# An antibody Fv against a Wolinella succinogenes rhodanese domain-containing protein

The starting design is an antibody Fv that sits across loops and neighboring helices and strands of its target, a rhodanese domain-containing protein from Wolinella succinogenes. Every complex here is a computed model, and every outcome is a prediction, not a measurement.

Target sequence: MRGWKSLFGVVVMTLGLQAQTLELGSYLERFDYKEREEMKIKLAEALALYEAGEAEILDIRFQEEWEVWRLGFGKHIPLPELPGRLGELDKKRLIITICPHYDRALMARLYLVTQGFKARYLSDGMLGMVGYLRGANAKEFLEEIKR

Starting design: VH: EVKLEESGGGLVQPGGSMKLSCAASGFTFSISTMDWVRQSPEKGLEWVAEIWNKAISYAIHYAESVKGRFTVSRDDSKSSVYLQMNSLRAEDTGIYYCSGSVGKYWGQGTLVTVSA VL: QVVLTQSPGIMSASPGEKVTITCSASSSVNNIYWFQQKPGTSPKLWIYSTSNLASGVPARFRGSGSGTSYSLTISRMEAEDAATYYCQQVVSYPYTFGGGTKLEIK

Predicted starting complex, target first:
């Protein structure tokens, strides 16, 4: 039987363009309430995906900010350097962009999506992350990611 | 202990249909990306399909050779991923593996033979 | 689609020898995954994101490369390393595997 198959649920598949770049205008034309929610990620889910190896955490702060203090995990690519350093990121993993709050992380996330990555920005920010990763929470987190 | 167990393989005639299942345990299935990969002597390892987790709205992608004929799905409440295979062809013959957590976990495979 | 060409197809190495297996892509890819497979078993993730060793993989293994040229290196061959190694690109759909390199112990 060769029935019409509903492939709209797999529009990404039928376009065959998931691995390629997307023009910003085209992304904006597709923006909807689902995308509005999916562009961001909260701390608990972000850490769970990172611990599971499903995500990379990407700090996009300037070099000077990173030199003053930094996380002991994840990757650091200053936002202006991101376009030239995409090869350091893994397209099979979710890229979680971070900065102290979320404005730069949102910009990085948008760019990564136009470049064929799956990406979400951390809406809690680095400030929320470091506020959680203290004492026993930090110890337990480090033990989990070293496994 | 992590386990992935494929089932549903067997002998089927060209043009037939078959549904494979993969039951998972020992890890948090609901946040894991799942893939189907097949292996044959002639083509080696061949990626078939992926289904992402809830964080990416269960995004699905297929190999061109199976697009339109195969449908991947998952049920997080049953920790299971499925592959519905329709319009089967001889070149679909092989061992079908489910793979989880970006290639970290693999099942033992289930043999699918498409032959008259 | 991106074609991955592994070289050599088959090779032998004595214990203690350095082994290098290559994976060449028909167009630029960002990252390569490597899988080890022994007869009668499922593939195992060996190296992810080009250079990261999967859990439990001995430190004598190393992944490297960029663009179209990638390699898996064993600094000192051991008998347990005999297996077939596959590279995979996960950048462009459809994801593709190399044809494999069968590594044997002398």
């Amino acid at each position: 039987m060769r029935g019409w198959k509903s492939l709209f649920g797999v529009v990404v598949m039928t376009l065959g363009l998931q691995a390629q770049t997307l023009e910003l205008g085209s992304y904006l034309e597709r923006f909807d309430y689902k995308e509005r929610e999916e562009m961001k990620i909260k701390l608990a889910e972000a850490l769970a995906l990172y611990e599971a190896g499903e995500a990379e955490i990407l700090d996009i702060r300037f070099q000077e900010e990173w030199e003053v203090w930094r996380l002991g995990f994840g990757k650091h690519i200053p936002l202006p350097e991101l376009p030239g350093r995409l090869g350091e990121l893994d397209k099979k993993r979710l890229i979680i962009t971070i900065c102290p709050h979320y404005d730069r992380a949102l910009m990085a996330r948008l760019y990564l999506v136009t470049q064929g990555f799956k990406a979400r920005y951390l809406s809690d920010g680095m400030l929320g992350m470091v506020g959680y990763l203290r004492g026993a929470n930090a110890k337990e987190f480090l033990e989990e990611i070293k496994r | 202990e992590v386990k992935l167990e494929e089932s549903g393989g067997g002998l089927v005639q060209p043009g037939g249909s078959m549904k494979l299942s993969c039951a998972a345990s020992g890890f948090t299935f609901s946040i894991s990306t799942m893939d189907w990969v097949r292996q044959s002597p002639e083509k080696g390892l061949e990626w078939v399909a992926e289904i992402w987790n809830k964080a990416i709205s269960y995004a699905i992608h297929y190999a061109e050779s199976v697009k339109g004929r195969f449908t991947v799905s998952r049920d997080d409440s049953k920790s299971s991923v499925y592959l519905q295979m329709n319009s089967l062809r001889a070149e679909d013959t092989g061992i079908y593996y489910c793979s989880g957590s970006v290639g970290k976990y693999w099942g033992q495979g289930t043999l699918v033979t498409v032959s008259a | 689609q991106v074609v991955l060409t592994q070289s050599p197809g088959i090779m032998s190495a004595s214990p203690g020898e350095k082994v290098t297996i290559t994976c060449s892509a028909s167009s630029s890819v960002n990252n390569i995954y490597w899988f080890q497979q022994k007869p009668g078993t499922s593939p195992k993730l060996w190296i992810y994101s080009t250079s990261n060793l999967a859990s439990g993989v001995p430190a004598r293994f190393r992944g490297s490369g960029s663009g179209t040229s990638y390699s898996l290196t064993i600094s000192r061959m051991e008998a347990e390393d005999a297996a077939t190694y596959y590279c995979q690109q996960v950048v462009s759909y459809p994801y593709t595997f190399g044809g494999g390199t069968k590594l044997e112990i002398k």

Numbering is sequential along each chain and follows no antibody scheme. Target K92 forms salt bridges with heavy-chain D35 and E50, surrounded by heavy-chain W52 and V102 and light-chain V90 and Y95. Heavy-chain T33 hydrogen-bonds to target E54, and light-chain Y33 to target D90 and R93. Each design is built from and compared with the best so far, called the reference.

## Design 1: heavy-chain K104→Q, light-chain N31→V and V91→N

Heavy-chain K104 has no steady partner. Light-chain N31 hydrogen-bonds to the target L89 backbone, and light-chain V91 grazes target K91. The design ranks far better and becomes the reference.

The glutamine bonds to the target A52 backbone, the new valine packs against target D90, and the new asparagine brushes target Q20 and K91. Light-chain N30 gains a bond to the target L86 backbone. The added bonds and packing plausibly help, though no mutation is tested alone.

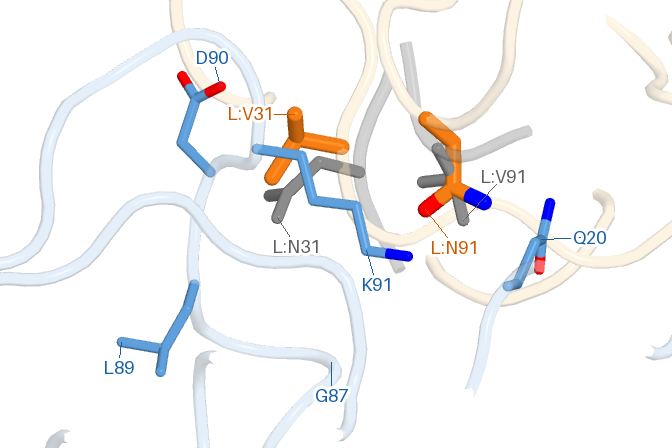
Light-chain N31→V and V91→N near target Q20, L89, D90 and K91, with old side chains gray, new ones orange and target residues blue. These views use one predicted model apiece and draw its polar contacts as dashes; a bond that most other predictions lack is treated as absent in the text.

## Design 2: light-chain N91→Q and Y95→R

Light-chain N91 skims target Q20 and K91, while light-chain Y95 lies against target K92. Predicted affinity decreases sharply, and no reliable pose emerges. An arginine beside that lysine may repel it.

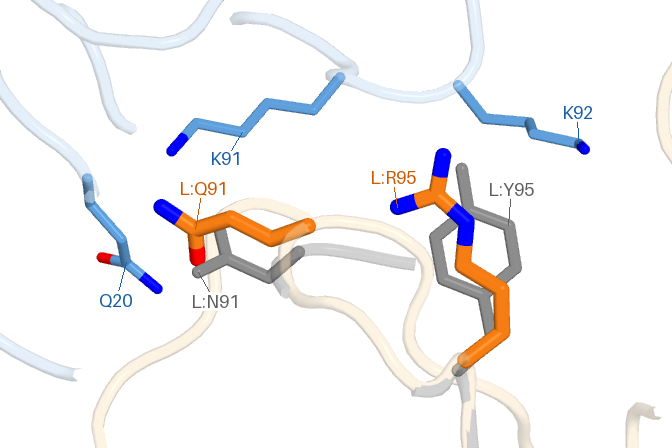
Light-chain Y95→R and N91→Q, overlaid on the reference pose near target Q20, K91 and K92.

## Design 3: heavy-chain I31→E, light-chain N30→G

Heavy-chain I31 rests on target A48 and L49. Light-chain N30 contacts target G87 and bonds to the backbone of target L86 and L89. The ranking is essentially unchanged, and the reference stays.

The glutamate keeps only target L49, and the glycine loses both bonds. Those contacts may be dispensable, or offset by new packing of heavy-chain V102 against target R93.

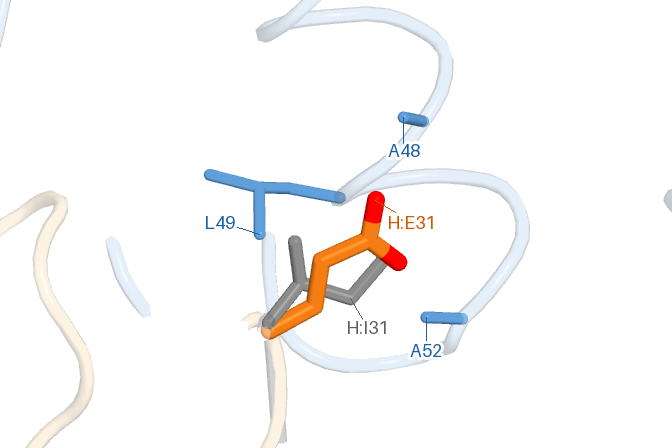
Heavy-chain I31→E beside target A48, L49 and A52.

## Design 4: light-chain V31→I and Y33→R

Both original residues pack against target D90, and the tyrosine hydrogen-bonds to target D90 and R93. The predicted effect is strongly negative, with no dependable placement. Although arginine could pair with the aspartate, it may fit poorly beside the positive target R93.

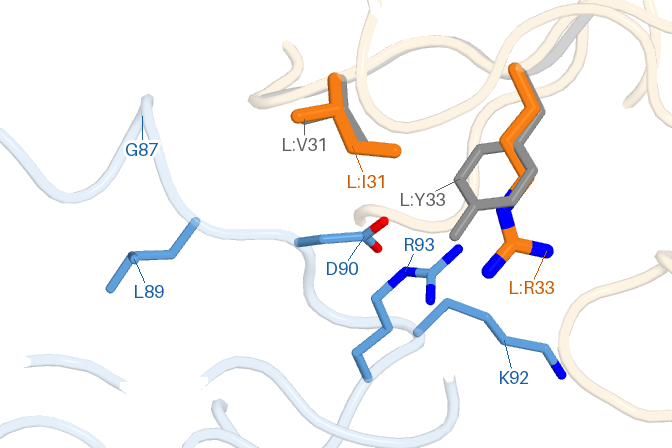
Light-chain Y33→R and V31→I, overlaid on the reference pose near target D90, K92 and R93.

## Design 5: heavy-chain A55→G, light-chain N30→G

Heavy-chain A55 bonds through its backbone to target R120, and light-chain N30 bonds to target L86 and L89. Predicted affinity increases, and both mutations carry forward.

The glycines make only glancing contact, but heavy-chain S32 gains a bond to target E54, and heavy-chain W52 and I56 add packing against target L94 and R120, respectively. Extra backbone freedom may let neighboring residues settle closer.

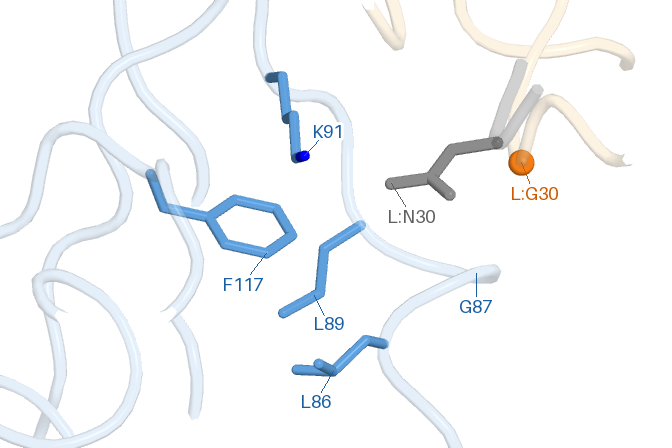
Light-chain N30→G beside target L86, G87 and L89.

## Design 6: heavy-chain G55→W and S57→W, light-chain Y33→H

Heavy-chain G55 grazes target E38, E45 and R120, and heavy-chain S57 touches target K34 and bonds to target E38. Light-chain Y33 bonds to target D90 and R93. This design ranks far worse.

The first tryptophan covers target I41, E45, L49 and R120, and the second meets target E38 without the bond. The histidine bonds only to target D90. The contacts gained in design 5 vanish, suggesting that bulk displaces useful neighbors.

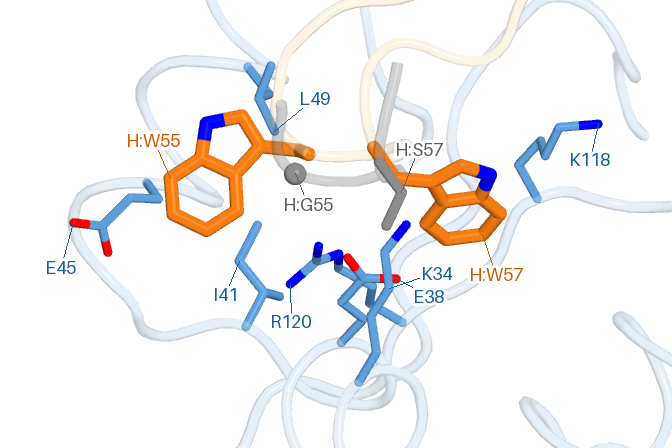
Heavy-chain G55→W and S57→W among target E38, I41, E45, L49 and R120.

## Design 7: heavy-chain G55→H, light-chain S49→L

Heavy-chain G55 makes only light contact, and light-chain S49 hydrogen-bonds to target D90. A large decrease in predicted affinity follows.

The histidine packs against target E45 and L49, while leucine meets target D90 but cannot bond to it. The same neighboring contacts disappear again, so crowding and the lost bond may both contribute.

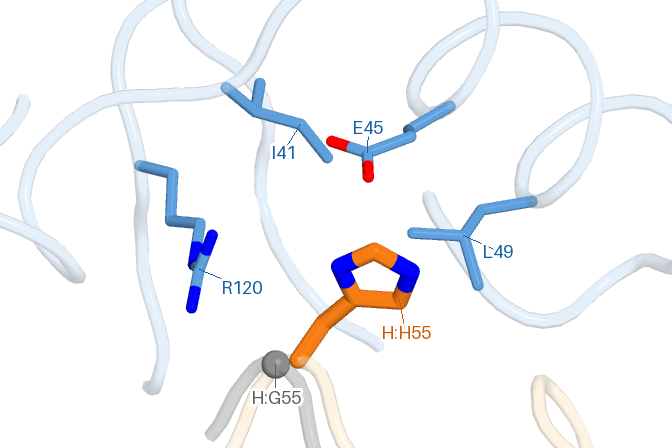
Heavy-chain G55→H near target E45, L49 and R120.

## Design 8: heavy-chain I31→L and I56→V

Heavy-chain I31 touches target A48 and L49, and heavy-chain I56 spans target L94, K118 and R120. The predicted effect is neutral, and neither mutation is kept. Leucine preserves both contacts, while valine retains only target K118, suggesting some tolerance in this packing.

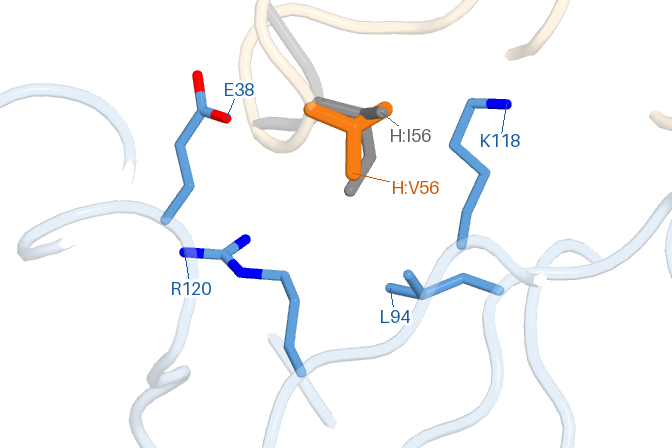
Heavy-chain I56→V near target L94, K118 and R120.

## Design 9: heavy-chain I56→V and S101→N

Heavy-chain I56 packs as before, and heavy-chain S101 bonds to target E54 and the target A52 backbone. The design ranks about level with the reference, which stands.

Valine again keeps target K118, and asparagine keeps the backbone bond. Heavy-chain positions 32 and 101 both lose their bonds to target E54, so these seem inessential.

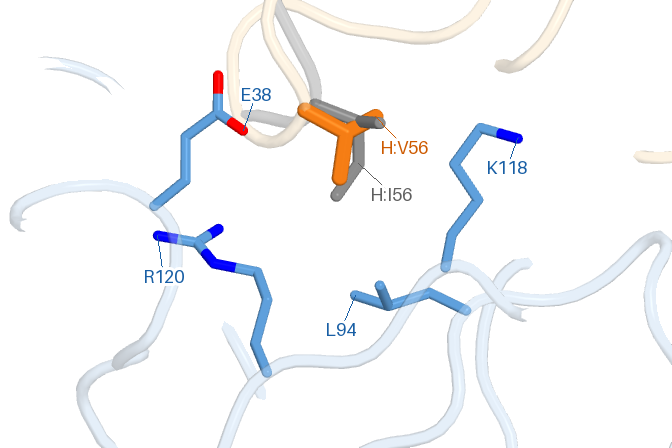
Heavy-chain I56→V with target E38, L94, K118 and R120.

## Design 10: heavy-chain E50→Q, light-chain Y95→Q

Both original residues hold target K92, the glutamate by a salt bridge and the tyrosine by packing. Predicted affinity decreases greatly, and the pose is uncertain. Removing a charge and an aromatic wall together probably undermines the lysine's pocket.

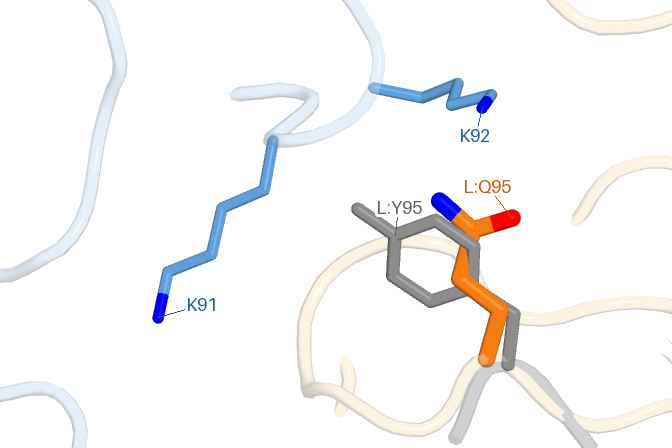
Light-chain Y95→Q, overlaid on the reference pose near target K91 and K92.

## Design 11: heavy-chain S101→G and G103→Y

Heavy-chain S101 bonds to target A52 and E54, whereas heavy-chain G103 has no stable contact. The predicted effect is positive, making this the reference.

The new glycine gives up the serine's bonds, but the new tyrosine and light-chain Y33 both now pack against target K92. Enclosing the lysine's long hydrocarbon stem may outweigh the loss.

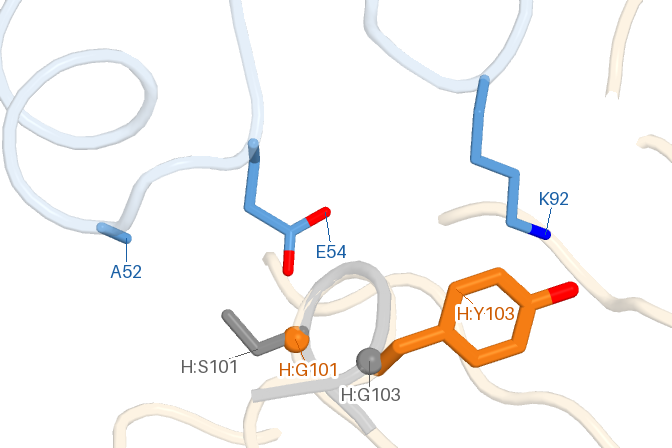
Heavy-chain S101→G and G103→Y near target A52, E54 and K92.

## Design 12: heavy-chain I56→L, light-chain Y33→M and N91→T

Heavy-chain I56 contacts target E38, K118 and R120. Light-chain Y33 bonds to target D90 and R93, and the light-chain N91 backbone to target K91. The combination ranks worse.

Leucine adds target L94 and threonine keeps the backbone bond, but methionine only packs against target K92. Losing the tyrosine's bonds is the likeliest cost.

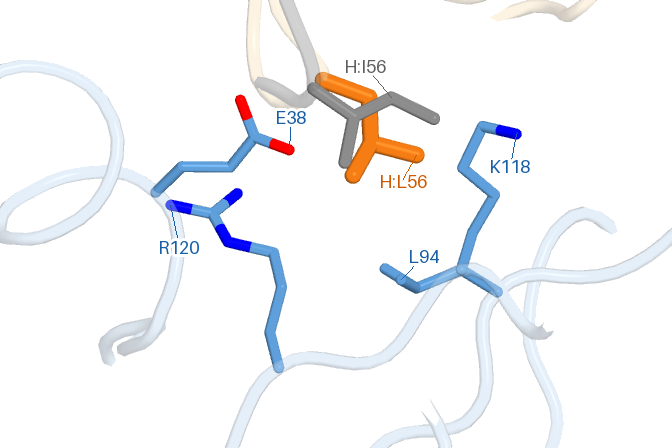
Heavy-chain I56→L among target E38, L94, K118 and R120.

## Design 13: heavy-chain W52→Q and V102→D

Heavy-chain W52 covers target K92, R93, L94 and K118, while heavy-chain V102 meets target E54, K92 and R93. Predicted affinity decreases.

Glutamine retains only target K118. Aspartate forms a salt bridge with target K92 but lies close to target E54, so repulsion and lost packing probably outweigh the new pairing.

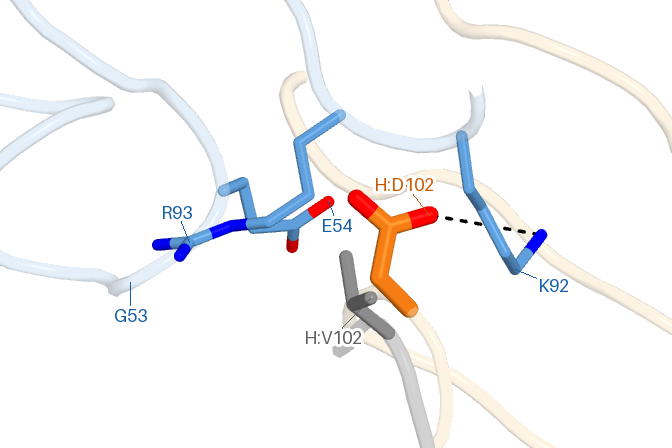
Heavy-chain V102→D near target E54, K92 and R93.

## Design 14: light-chain G30→S and Y33→L

Light-chain G30 brushes target G87, and light-chain Y33 engages target D90, K92 and R93. The result ranks far worse. Serine adds a bond to the target L89 backbone, but leucine makes no lasting contact, again implicating the missing tyrosine.

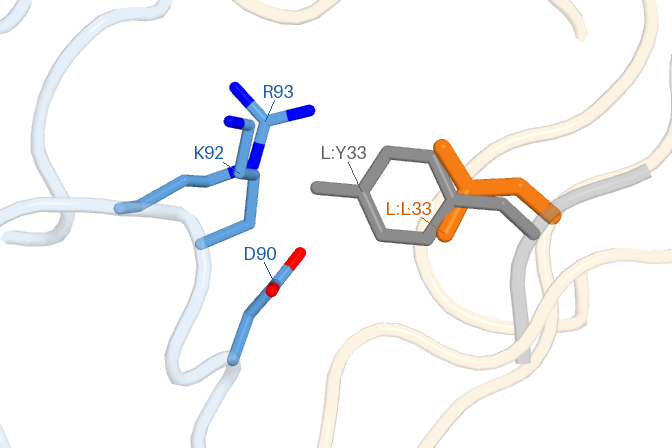
Light-chain Y33→L near target D90, K92 and R93.

## Design 15: heavy-chain D35→N, light-chain G30→Y and Y33→F

Heavy-chain D35 pairs with target K92, light-chain G30 skims target G87, and light-chain Y33 bonds to target D90 and R93. The predicted effect is strongly negative, and no trustworthy pose results. The lost charge, the lost hydroxyl or the added bulk could each be responsible.

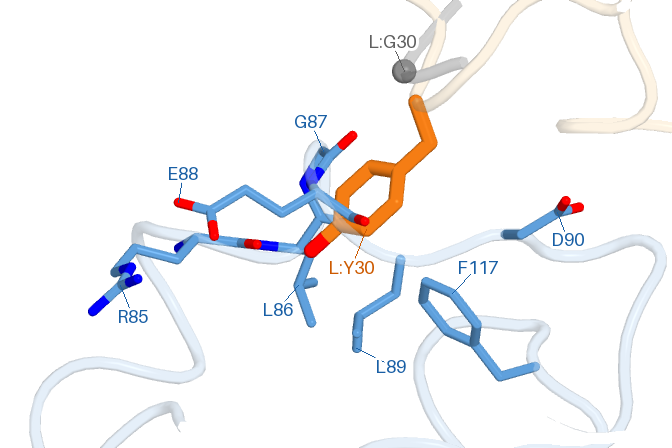
Light-chain G30→Y, overlaid on the reference pose near target L86, G87 and L89.

## Design 16: heavy-chain I31→L, S32→A and V102→A

The isoleucine rests on target A48 and L49, the serine bonds to target E54, and the valine touches target E54, K92 and R93. Predicted affinity holds about steady, and the reference remains. Leucine keeps its packing while both alanines make only faint contact, suggesting that these positions are forgiving.

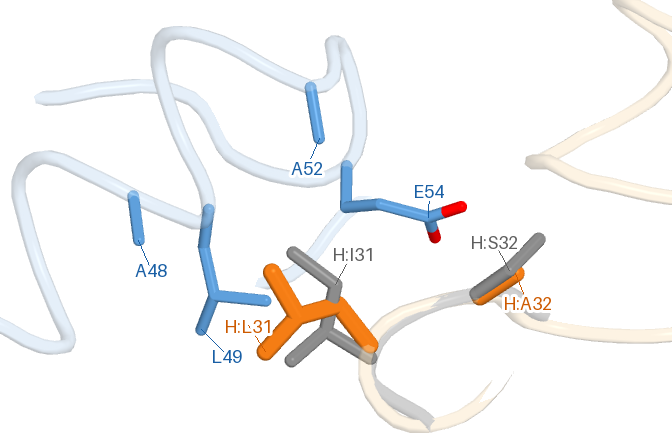
Heavy-chain I31→L and S32→A beside target A48, L49 and E54.

## Design 17: heavy-chain Y103→E, light-chain V31→N

Heavy-chain Y103 lies against target K92, and light-chain V31 against target D90. This pair ranks worse.

Glutamate touches the lysine without a salt bridge, and asparagine bonds to the backbone of target G87 and L89. Heavy-chain Q104 loses its bond to target A52. The polar replacements apparently fail to make up for the lost packing and bond.

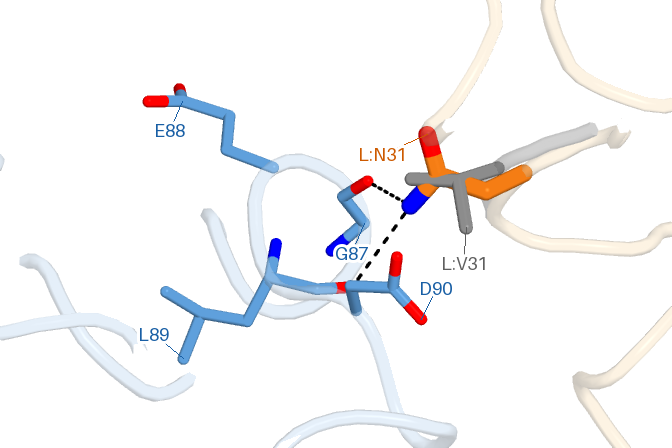
Light-chain V31→N beside target G87, L89 and D90.

## What the target wants

Design 11 is the best overall and ranks far better than the start. It carries heavy-chain A55→G, S101→G, G103→Y and K104→Q, with light-chain N30→G, N31→V and V91→N.

Final design: VH: EVKLEESGGGLVQPGGSMKLSCAASGFTFSISTMDWVRQSPEKGLEWVAEIWNKGISYAIHYAESVKGRFTVSRDDSKSSVYLQMNSLRAEDTGIYYCSGGVYQYWGQGTLVTVSA VL: QVVLTQSPGIMSASPGEKVTITCSASSSVGVIYWFQQKPGTSPKLWIYSTSNLASGVPARFRGSGSGTSYSLTISRMEAEDAATYYCQQVNSYPYTFGGGTKLEIK

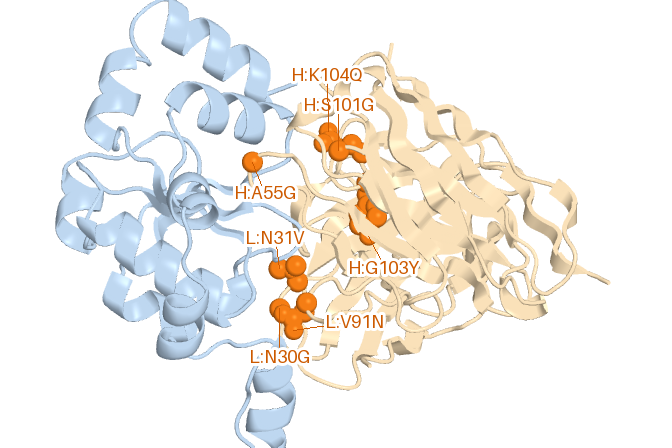
The final complex, with the target pale blue, the binder pale orange and side chains that differ from the start as orange spheres.

The predictions favor a pocket around target K92, with acids at heavy-chain 35 and 50 and aromatic walls at heavy-chain 52 and 103 and light-chain 95. Around target D90 they favor light-chain V31, S49 and especially Y33, since every design replacing that tyrosine ranks worse. They also favor glycine at heavy-chain 55 and a hydrogen-bonding glutamine at heavy-chain 104, while heavy-chain 31, 32 and 56 tolerate modest changes.

Because the mutations come in groups, these assignments are inferences. They argue against bulk at heavy-chain 55, an acid at heavy-chain 102, arginine beside target K92 or R93, and neutralizing the pocket's acids.